Designing an antibody against a histone family DNA-binding protein

The target is a histone family DNA-binding protein from Streptosporangiaceae, possibly a single domain of it: MDPAPMALTIPMNKRELIEKAAAEAGLSRRQTAAALEAILGTIQTAVAAEDKVAIPGFGSFEIVHKPARTGRNPQTGEPLEIAETWTAKFKPSPGFMGLIRQRKKD

The starting antibody Fv, its heavy chain (HC) and light chain (LC) each numbered sequentially, is: VH: QVQLKESGPGLVAPSQSLSITCTVSGFPLAANSVHWVRQPPGKGLEWLGIIFSFGVTLYDSALMSRLSISKDNSKSQVFLKMNSLQSTDTAMYYCASLFIIGSEWFWYWGQGTLVTVSA VL: DVLMTQTPLSLPVSLGDQASISCRSSQILSEPDEPTWLEWYLQKPGQSPKLLIYKVSDRASGVPDRFSGSGSGTDFTLKISGVEAEDLGVYYCFQRKKYPNTFGGGTQLEIK

Predicted structure:
Amino acid sequence: MDPAPMALTIPMNKRELIEKAAAEAGLSRRQTAAALEAILGTIQTAVAAEDKVAIPGFGSFEIVHKPARTGRNPQTGEPLEIAETWTAKFKPSPGFMGLIRQRKKD
Amino acid sequence: QVQLKESGPGLVAPSQSLSITCTVSGFPLAANSVHWVRQPPGKGLEWLGIIFSFGVTLYDSALMSRLSISKDNSKSQVFLKMNSLQSTDTAMYYCASLFIIGSEWFWYWGQGTLVTVSA
Amino acid sequence: DVLMTQTPLSLPVSLGDQASISCRSSQILSEPDEPTWLEWYLQKPGQSPKLLIYKVSDRASGVPDRFSGSGSGTDFTLKISGVEAEDLGVYYCFQRKKYPNTFGGGTQLEIK
């Protein structure tokens, strides 16, 4: 029986991600962990500064601003103030989405 | 099932270029790295290079000036190109990929394709 | 580049004997509390190489208990207890700590 490569047996935690990446690339776990920390921190800092981080073939990270607005309470129909919010989003690349669409070929 | 299969020209004249295609099936090529390895007849294994999922390549130091690895994820193909062939480039050429599932390791190798460089 | 030196180049044995193959690297491959990217492969005549051992001592799926790997630093050993006919072929060590990755020169296991 040929086992398929199974990133699909989820969830994979951070430690397991680092171990698998280090093994594939032939790197130490410590250096891989340090690199991951630096990458994640850089993405967070850039997005918080309203910069976009784009990684070709993978996707992009960017901040999303939802301005304040007036809506209605769905139960009472009365006016409701909806506060502005700030969030981050990840937009998968077409290549990333292609892998997701192929998941059923196993 | 994961399979890799090499396809090459068979016989090539010296000073010409070599092109070999590794076709991967049973798994999306975009999800894994591919190594190239060769073996001259009667001799040992020689690592040639790797292409990672996102296209970064690394090569053997002695061959890097004449060697190029590329891929087309939509066709599930990895390409090895080598220029300025010499008789010492005669070898069986393999592609291989490492899969790590849980704590277990699986190296899948193609069956290899023989390339002969003959005057 | 990391040079991998295997000894012996040829190892004739009788079935049932223990075989021992040495692999020495020109640079230290092990580090404290880190996995060591040192692998052993068997290539039978006319076949592609097959993984036997990874991370110095971990057996790949389906590899019999008679295969064991050990070592650290620059010195690594593959042992086969009770050699069987199916074990004949050429054994290679392989390091993946440094690029270019490099194989040892091979050790041919053959029956006397």
């Amino acid at each position: 029986m040929d086992p398929a490569p199974m990133a699909l047996t989820i969830p994979m935690n951070k430690r397991e991600l680092i171990e698998k990446a280090a093994a594939e690339a032939g790197l130490s776990r410590r250096q891989t962990a340090a690199a991951l920390e630096a990458i994640l921190g850089t993405i967070q800092t850039a997005v918080a500064a309203e910069d976009k981080v784009a990684i070709p073939g993978f996707g992009s990270f960017e901040i999303v601003h939802k301005p304040a607005r007036t809506g209605r309470n769905p139960q009472t129909g009365e006016p409701l103030e909806i506060a502005e919010t700030w969030t981050a989003k990840f937009k998968p690349s077409p290549g990333f989405m292609g892998l997701i669409r192929q998941r059923k070929k196993d | 099932q994961v399979q890799l299969k090499e396809s090459g020209p068979g016989l090539v004249a010296p000073s010409q270029s070599l092109s070999i295609t590794c076709t991967v099936s049973g798994f999306p090529l975009a999800a894994n790295s591919v190594h190239w390895v060769r073996q001259p007849p009667g001799k040992g294994l020689e690592w040639l290079g790797i292409i990672f999922s996102f296209g970064v390549t690394l090569y053997d130091s002695a061959l890097m000036s004449r060697l190029s690895i590329s891929k087309d994820n939509s066709k599930s193909q990895v390409f090895l190109k080598m220029n300025s062939l010499q008789s010492t480039d005669t070898a069986m050429y393999y592609c291989a990929s490492l899969f790590i599932i849980g704590s277990e390791w699986f190296w899948y190798w193609g069956q290899g394709t023989l390339v002969t460089v003959s005057a | 580049d990391v040079l991998m030196t295997q000894t012996p180049l040829s190892l004739p044995v009788s079935l049932g004997d223990q075989a021992s193959i040495s692999c020495r690297s020109s640079q230290i491959l092990s580090e404290p509390d880190e996995p060591t990217w040192l692998e052993w492969y068997l290539q039978k005549p006319g076949q592609s190489p097959k993984l036997l051992i990874y991370k110095v001592s971990d057996r790949a799926s389906g590899v019999p208990d008679r295969f064991s790997g050990s070592g650290s630093g620059t010195d690594f050993t593959l042992k086969i207890s009770g050699v069987e006919a199916e074990d004949l072929g050429v054994y290679y060590c392989f390091q993946r700590k440094k690029y270019p990755n490099t194989f040892g020169g091979g050790t041919q296991l053959e029956i006397k």

All structures and binding verdicts here come from computation rather than measurement.

Mutant 1 makes HC G26S, F27Y, N32D and S33G in the starting design, the first template. HC S33 hydrogen-bonds to target E24, HC N32 grazes it, and the other two have no steady contact. Do these swaps render the binder less effective?

Result: Yes, it is predicted to be far less effective, with no reliable pose. Glycine cannot supply serine's side-chain hydrogen bond, and aspartate may repel target E24.

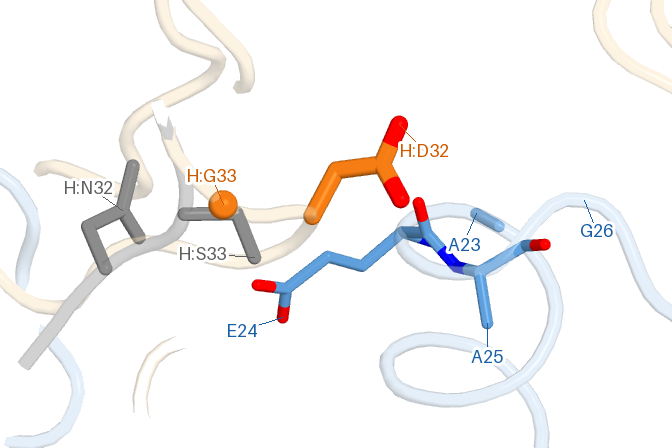
HC N32D and S33G overlaid on the template's pose near target A23 to G26, with old side chains gray, new ones orange and the target blue. In every panel, a dashed line is a polar contact in that particular model; the text follows the consensus of the predictions, so the two can differ.

Mutant 2 makes LC W37Y and K97R. LC W37 rests on target A22, A23 and G26 and bonds to the L27 backbone, while LC K97 brushes target G26. What happens to affinity?

Result: Predicted affinity rises, and this becomes the template. LC Y37 hydrogen-bonds to the backbone of target A22, A23 and L27, and LC R97 to that of G26, though LC E31 loses its salt bridge to target R30. Both new side chains probably suit the exposed backbone at this helix end.

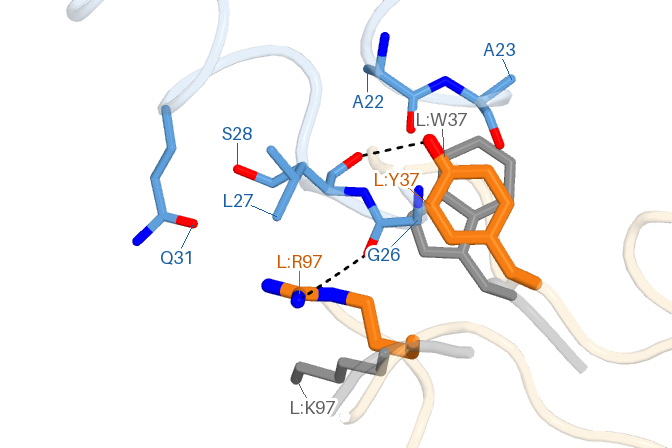
LC W37Y and K97R beside target A22, A23, G26 and L27.

Mutant 3 makes HC I100Y and LC E34T. HC I100 lies against target K20, A23 and E24, and LC E34 forms salt bridges and backbone bonds with target R29 and R30. Does this strengthen the hold?

Result: No, modelled binding gets much weaker, and no dependable pose emerges. Threonine lacks the charge to pair with the arginines, and tyrosine may crowd the helix.

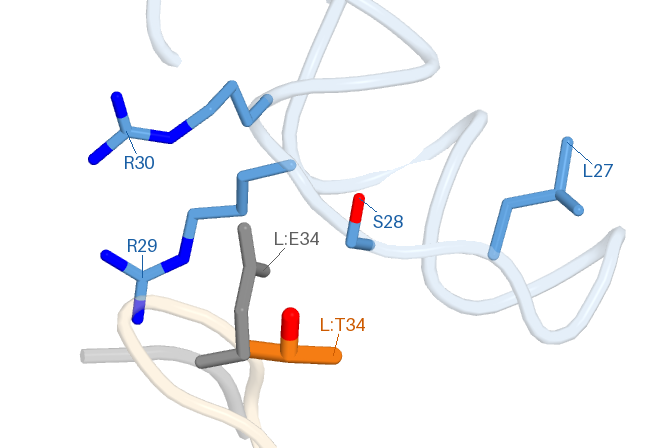
LC E34T beside target L27 to R30.

Mutant 4 makes HC F54M, L98G and I100L plus LC D33F. HC F54 covers target G57 and F58, HC L98 skims A23 and E24, HC I100 bonds through backbone to K20, and LC D33 does so to R29. Do the swaps help or hurt?

Result: They hurt predicted binding badly. HC M54 and LC F33 keep their contacts, but HC G98 has none and HC L100 only grazes the helix. A looser fit there is the likely cost.

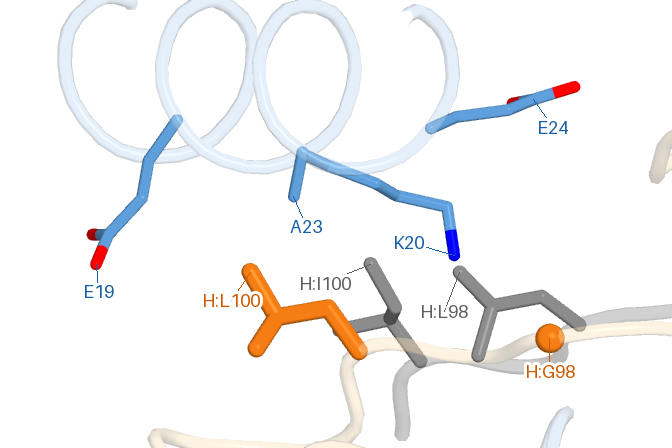
HC I100L and L98G near target E19, K20, A23 and E24.

Consider mutant 5: HC F54Q with LC P35E, Y37W and R96M. HC F54 meets target G57 and F58, LC P35 leans on R29, and LC Y37 and R96 bond to backbone around A23. Does it raise, lower or preserve binding?

Result: It lowers predicted binding sharply, leaving the pose uncertain. Removing the tyrosine hydroxyl and the arginine together plausibly strips the target backbone of its partners.

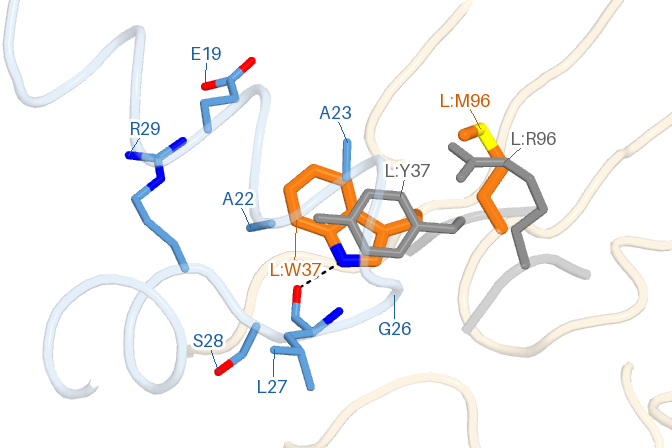
LC Y37W and R96M near target A22, A23, G26 and L27.

Mutant 6 makes HC F54L, I100V and W105Y plus LC P32D. The old HC residues touch target G57 and F58, the K20 to E24 stretch, and A23, respectively, while LC P32 bonds through backbone to target R30. Briefly, the effect on binding?

Result: Modelled binding improves, making this the template. The new residues keep most of those contacts, and HC A30 reaches target L99. Aspartate may suit the nearby arginines, but the contacts do not clearly explain the gain.

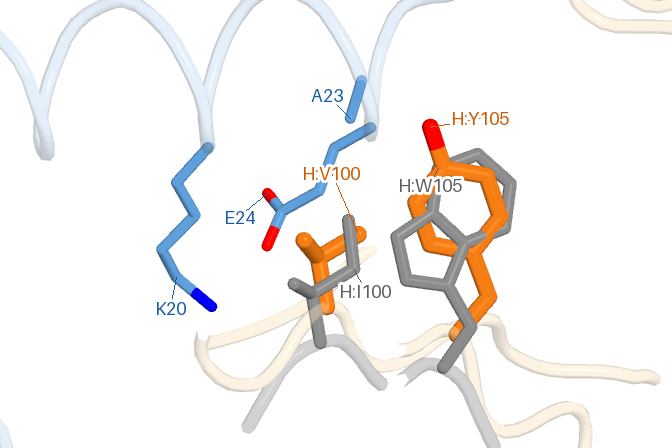
HC I100V and W105Y against target K20, A23 and E24.

Mutant 7 makes LC S61R and R97Y. LC S61 has no steady contact, and LC R97 now just skirts target G26, L27, S28 and Q31. Is the binder less effective?

Result: Yes, much less, by prediction. LC R61 makes no steady contact either, and LC Y97 brushes only target G26. Such small contact changes leave the drop unexplained.

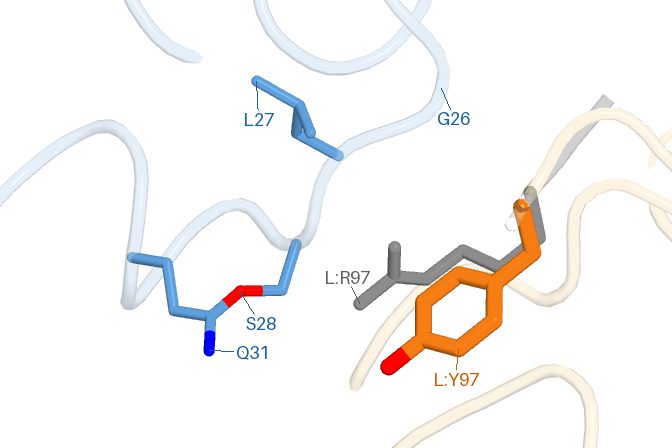
LC R97Y near target G26, L27, S28 and Q31.

Mutant 8 makes HC P28S, L58F and G102D plus LC N101H. Only HC P28 has steady contacts, with target M6 and L99. What happens to affinity?

Result: Computed affinity rises, and this becomes the template. HC S28 still meets target L99. New hydrogen bonds join HC D102 to target T9, HC S103 to E19, and HC V100, through backbone, to E24. A better-anchored HC third loop may be responsible, though no swap is tested alone.

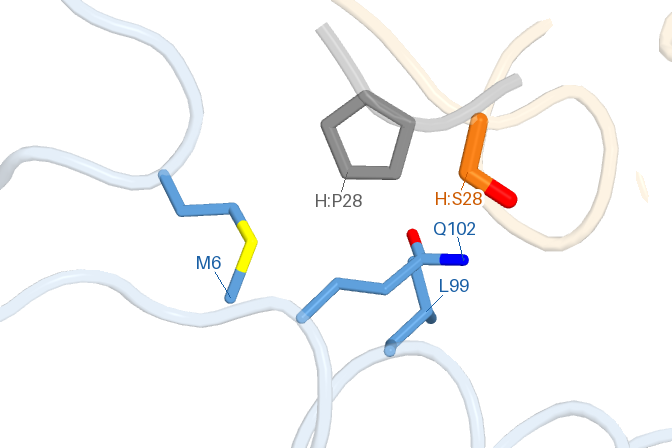
HC P28S near target M6, L99 and Q102.

Mutant 9 makes HC V100T and Y105F. HC V100 nestles against target K20, A23 and E24, and HC Y105 against A23. Does this strengthen the hold?

Result: No, predicted binding stays roughly level, and the template stands. HC T100 retains only target K20, while HC S33 picks up bonds to E24, perhaps compensating. HC F105 still covers target A23, so that hydroxyl seems dispensable.

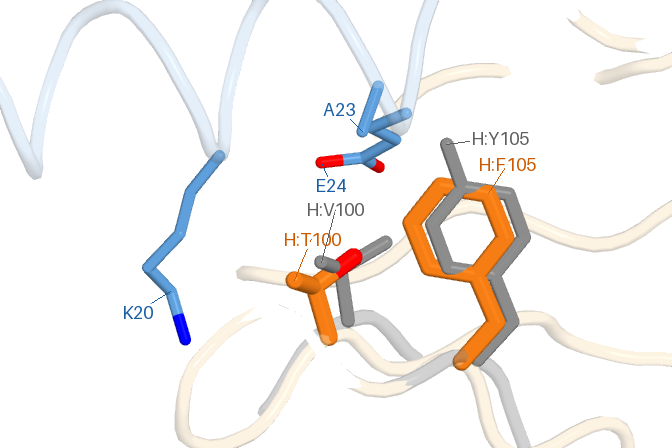
HC V100T and Y105F beside target K20, A23 and E24.

Mutant 10 makes HC S28Y and L98F plus LC R96G and Y99W. HC S28 touches target L99, HC L98 grazes A23 and E24, and LC R96 and Y99 bond to the backbone of A23 and A25, respectively. Help or hurt?

Result: It hurts in the model. HC Y28 spreads onto target M6, Q102 and R103, and the other new rings pack too. But the pose shifts, LC G96 lacks arginine's bond, and HC F52 leaves target A25. The added contacts apparently cannot offset the lost anchors.

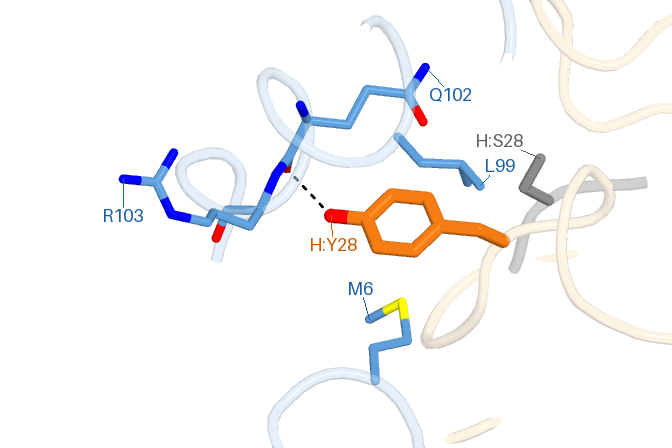
HC S28Y among target M6, L99, Q102 and R103.

Consider mutant 11: HC G26Q, F52V and S103F with LC R96K. HC G26 has no steady contact, HC F52 sits on target A25, HC S103 bonds to E19, and LC R96 to the A23 backbone. Does binding rise, fall or hold?

Result: It is predicted to fall steeply, with no trustworthy pose. Phenylalanine cannot replace serine's hydrogen bond, and valine may fall short of target A25.

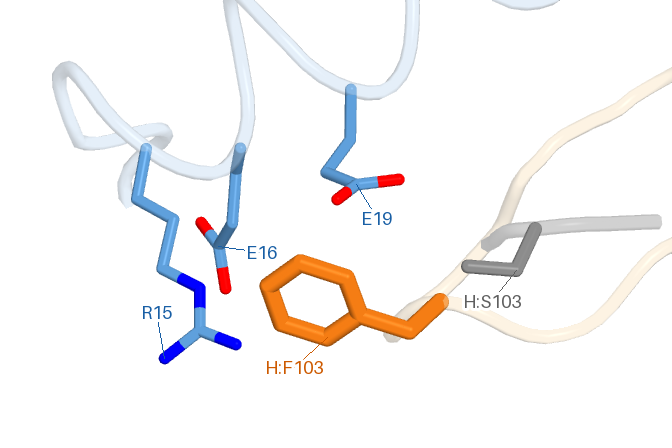
HC S103F near target R15, E16 and E19.

Mutant 12 makes just HC F52I and S103D, at the residues meeting target A25 and E19. In brief, the effect on binding?

Result: Modelled binding is severely impaired. Neither new residue holds a contact. Isoleucine probably lacks the ring's reach, and aspartate may be repelled by target E19.

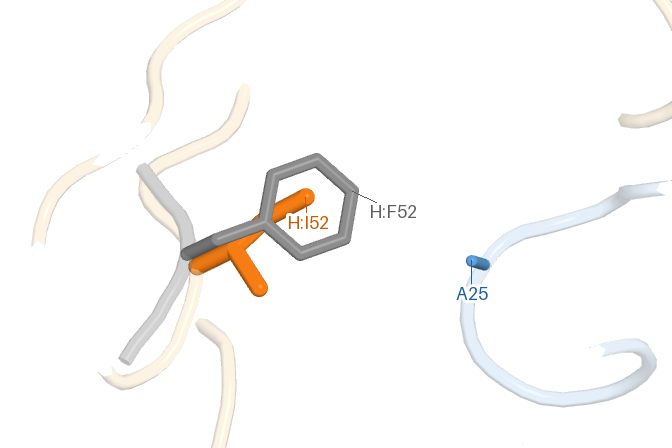
HC F52I beside target A25.

Mutant 13 makes HC S53A and V100I. HC S53 has no steady contact, while HC V100 packs along the helix with backbone bonds to target K20 and E24. Is the binder less effective?

Result: No, it is predicted to be about equally effective, and the template stays. HC I100 keeps the packing without those bonds, and HC S103 releases target E19. Valine, threonine and isoleucine all branch near the backbone, a shape this position seems to accept.

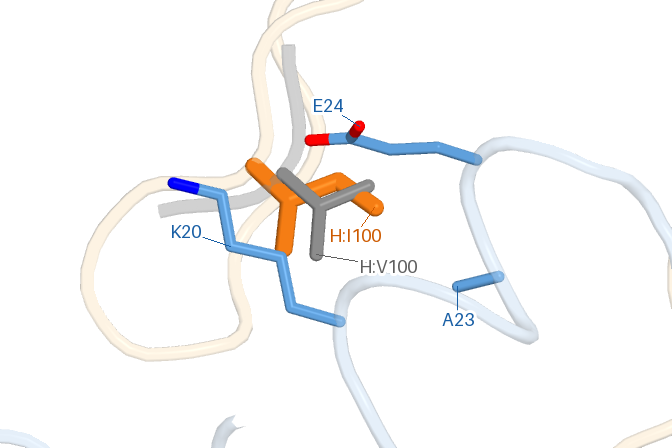
HC V100I against target K20, A23 and E24.

Mutant 14 makes LC E34D, P35D, Y37F and R97Q. LC E34 pairs with target R29 and R30, LC P35 touches R29, LC Y37 bonds to the A22, A23 and L27 backbone, and LC R97 skims G26 and its neighbors. What happens to affinity?

Result: Predicted affinity falls. The shorter LC D34 loses both salt bridges, although LC D35 and D33 form replacements, and LC Q97 makes only faint contact. LC F37 packs but makes no hydrogen bonds, suggesting the hydroxyl matters.

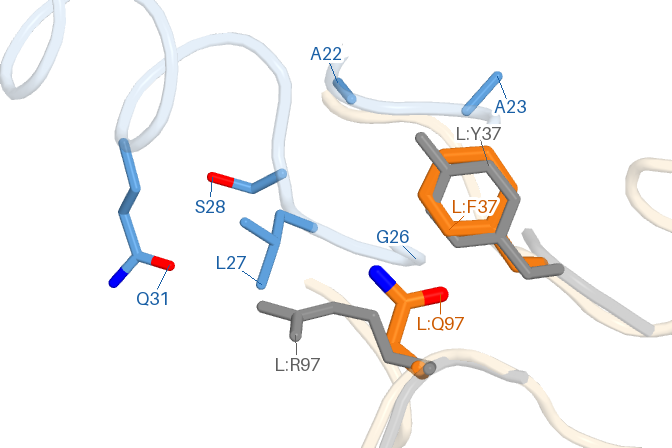
LC Y37F and R97Q near target A22, A23, G26 and L27.

Mutant 15 repeats LC P35D, Y37F and R97Q, keeps LC E34, and adds HC F52W, replacing the ring on target A25. Does this strengthen the hold?

Result: No, computed binding is far weaker than the template's, and the pose is unresolved. The steeper fall than in mutant 14 hints that tryptophan is too bulky here.

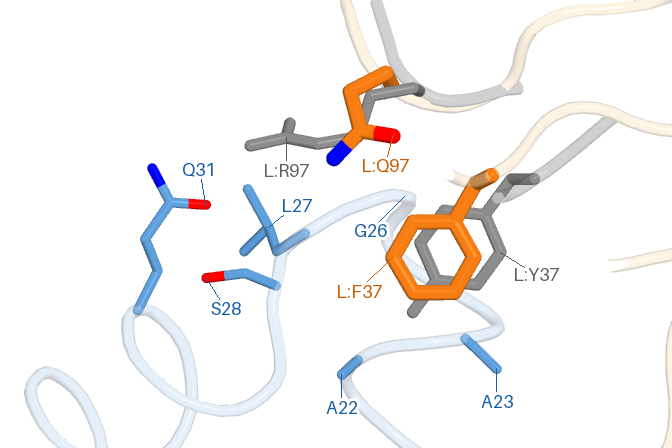
LC Y37F and R97Q beside target A22, A23 and G26 to S28.

Mutant 16 makes LC Y37Q and R97H, at the tyrosine bonded to target A22, A23 and L27 and the arginine skirting G26. Does it help or hurt?

Result: It hurts greatly in the prediction. Both new residues reach only target G26, and backbone bonds to target E24 and R29 vanish. Polarity without tyrosine's ring seems insufficient at LC 37.

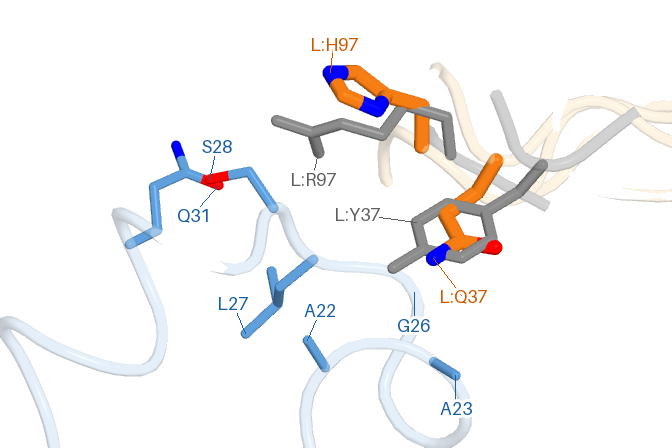
LC Y37Q and R97H near target A22, A23, G26 and L27.

Consider mutant 17: HC Y108K with LC P35R, R96S and R97S. HC Y108 rests on target P3, LC P35 on R29, LC R96 bonds to the A23 backbone, and LC R97 lies lightly by G26. Is binding raised, lowered or preserved?

Result: Predicted binding is greatly lowered, with no convincing pose. LC R35 may repel target R29, and serine is probably too short to replace either arginine.

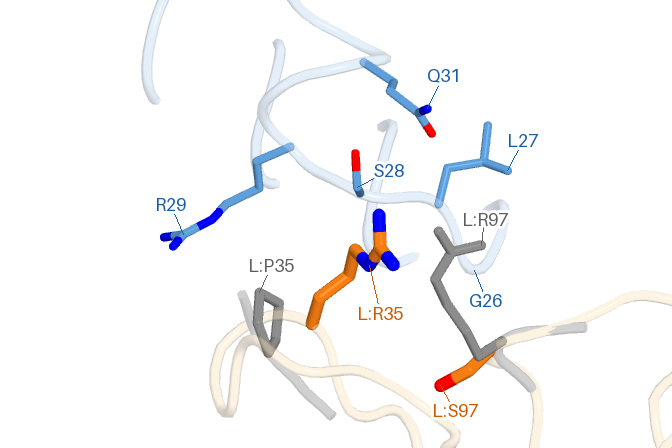
LC P35R and R97S overlaid on the template's pose near target G26 to R29 and Q31.

The best design is mutant 8, which has a confidently modelled interface and is predicted to bind far better than the start. It carries HC P28S, F54L, L58F, I100V, G102D and W105Y, with LC P32D, W37Y, K97R and N101H.

Its sequence is: VH: QVQLKESGPGLVAPSQSLSITCTVSGFSLAANSVHWVRQPPGKGLEWLGIIFSLGVTFYDSALMSRLSISKDNSKSQVFLKMNSLQSTDTAMYYCASLFVIDSEYFWYWGQGTLVTVSA VL: DVLMTQTPLSLPVSLGDQASISCRSSQILSEDDEPTYLEWYLQKPGQSPKLLIYKVSDRASGVPDRFSGSGSGTDFTLKISGVEAEDLGVYYCFQRRKYPHTFGGGTQLEIK

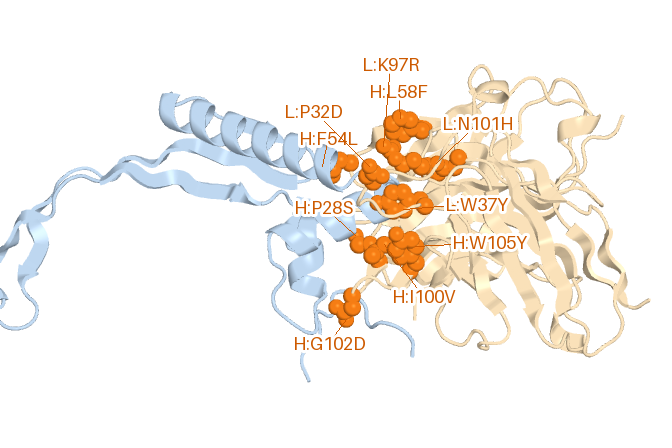
The final complex, target pale blue and binder pale orange, with side chains changed from the start as orange spheres.

What does this target want? The predictions favor a binder that grips the helix from target E19 to A25 and the backbone just beyond it. That means tyrosine at LC 37, arginine at LC 96 and 97, phenylalanine at HC 52, valine or a similarly branched residue at HC 100, and a ring at HC 105. They also favor LC E34 facing target R29 and R30, and HC D102 and S103 bonding to target T9 and E19.

The predictions disfavor like charges facing target E19, E24 or R29, bulk at HC 100, and extra contacts gained at the expense of backbone hydrogen bonds. Because every mutant combines swaps, each single-position preference remains an inference.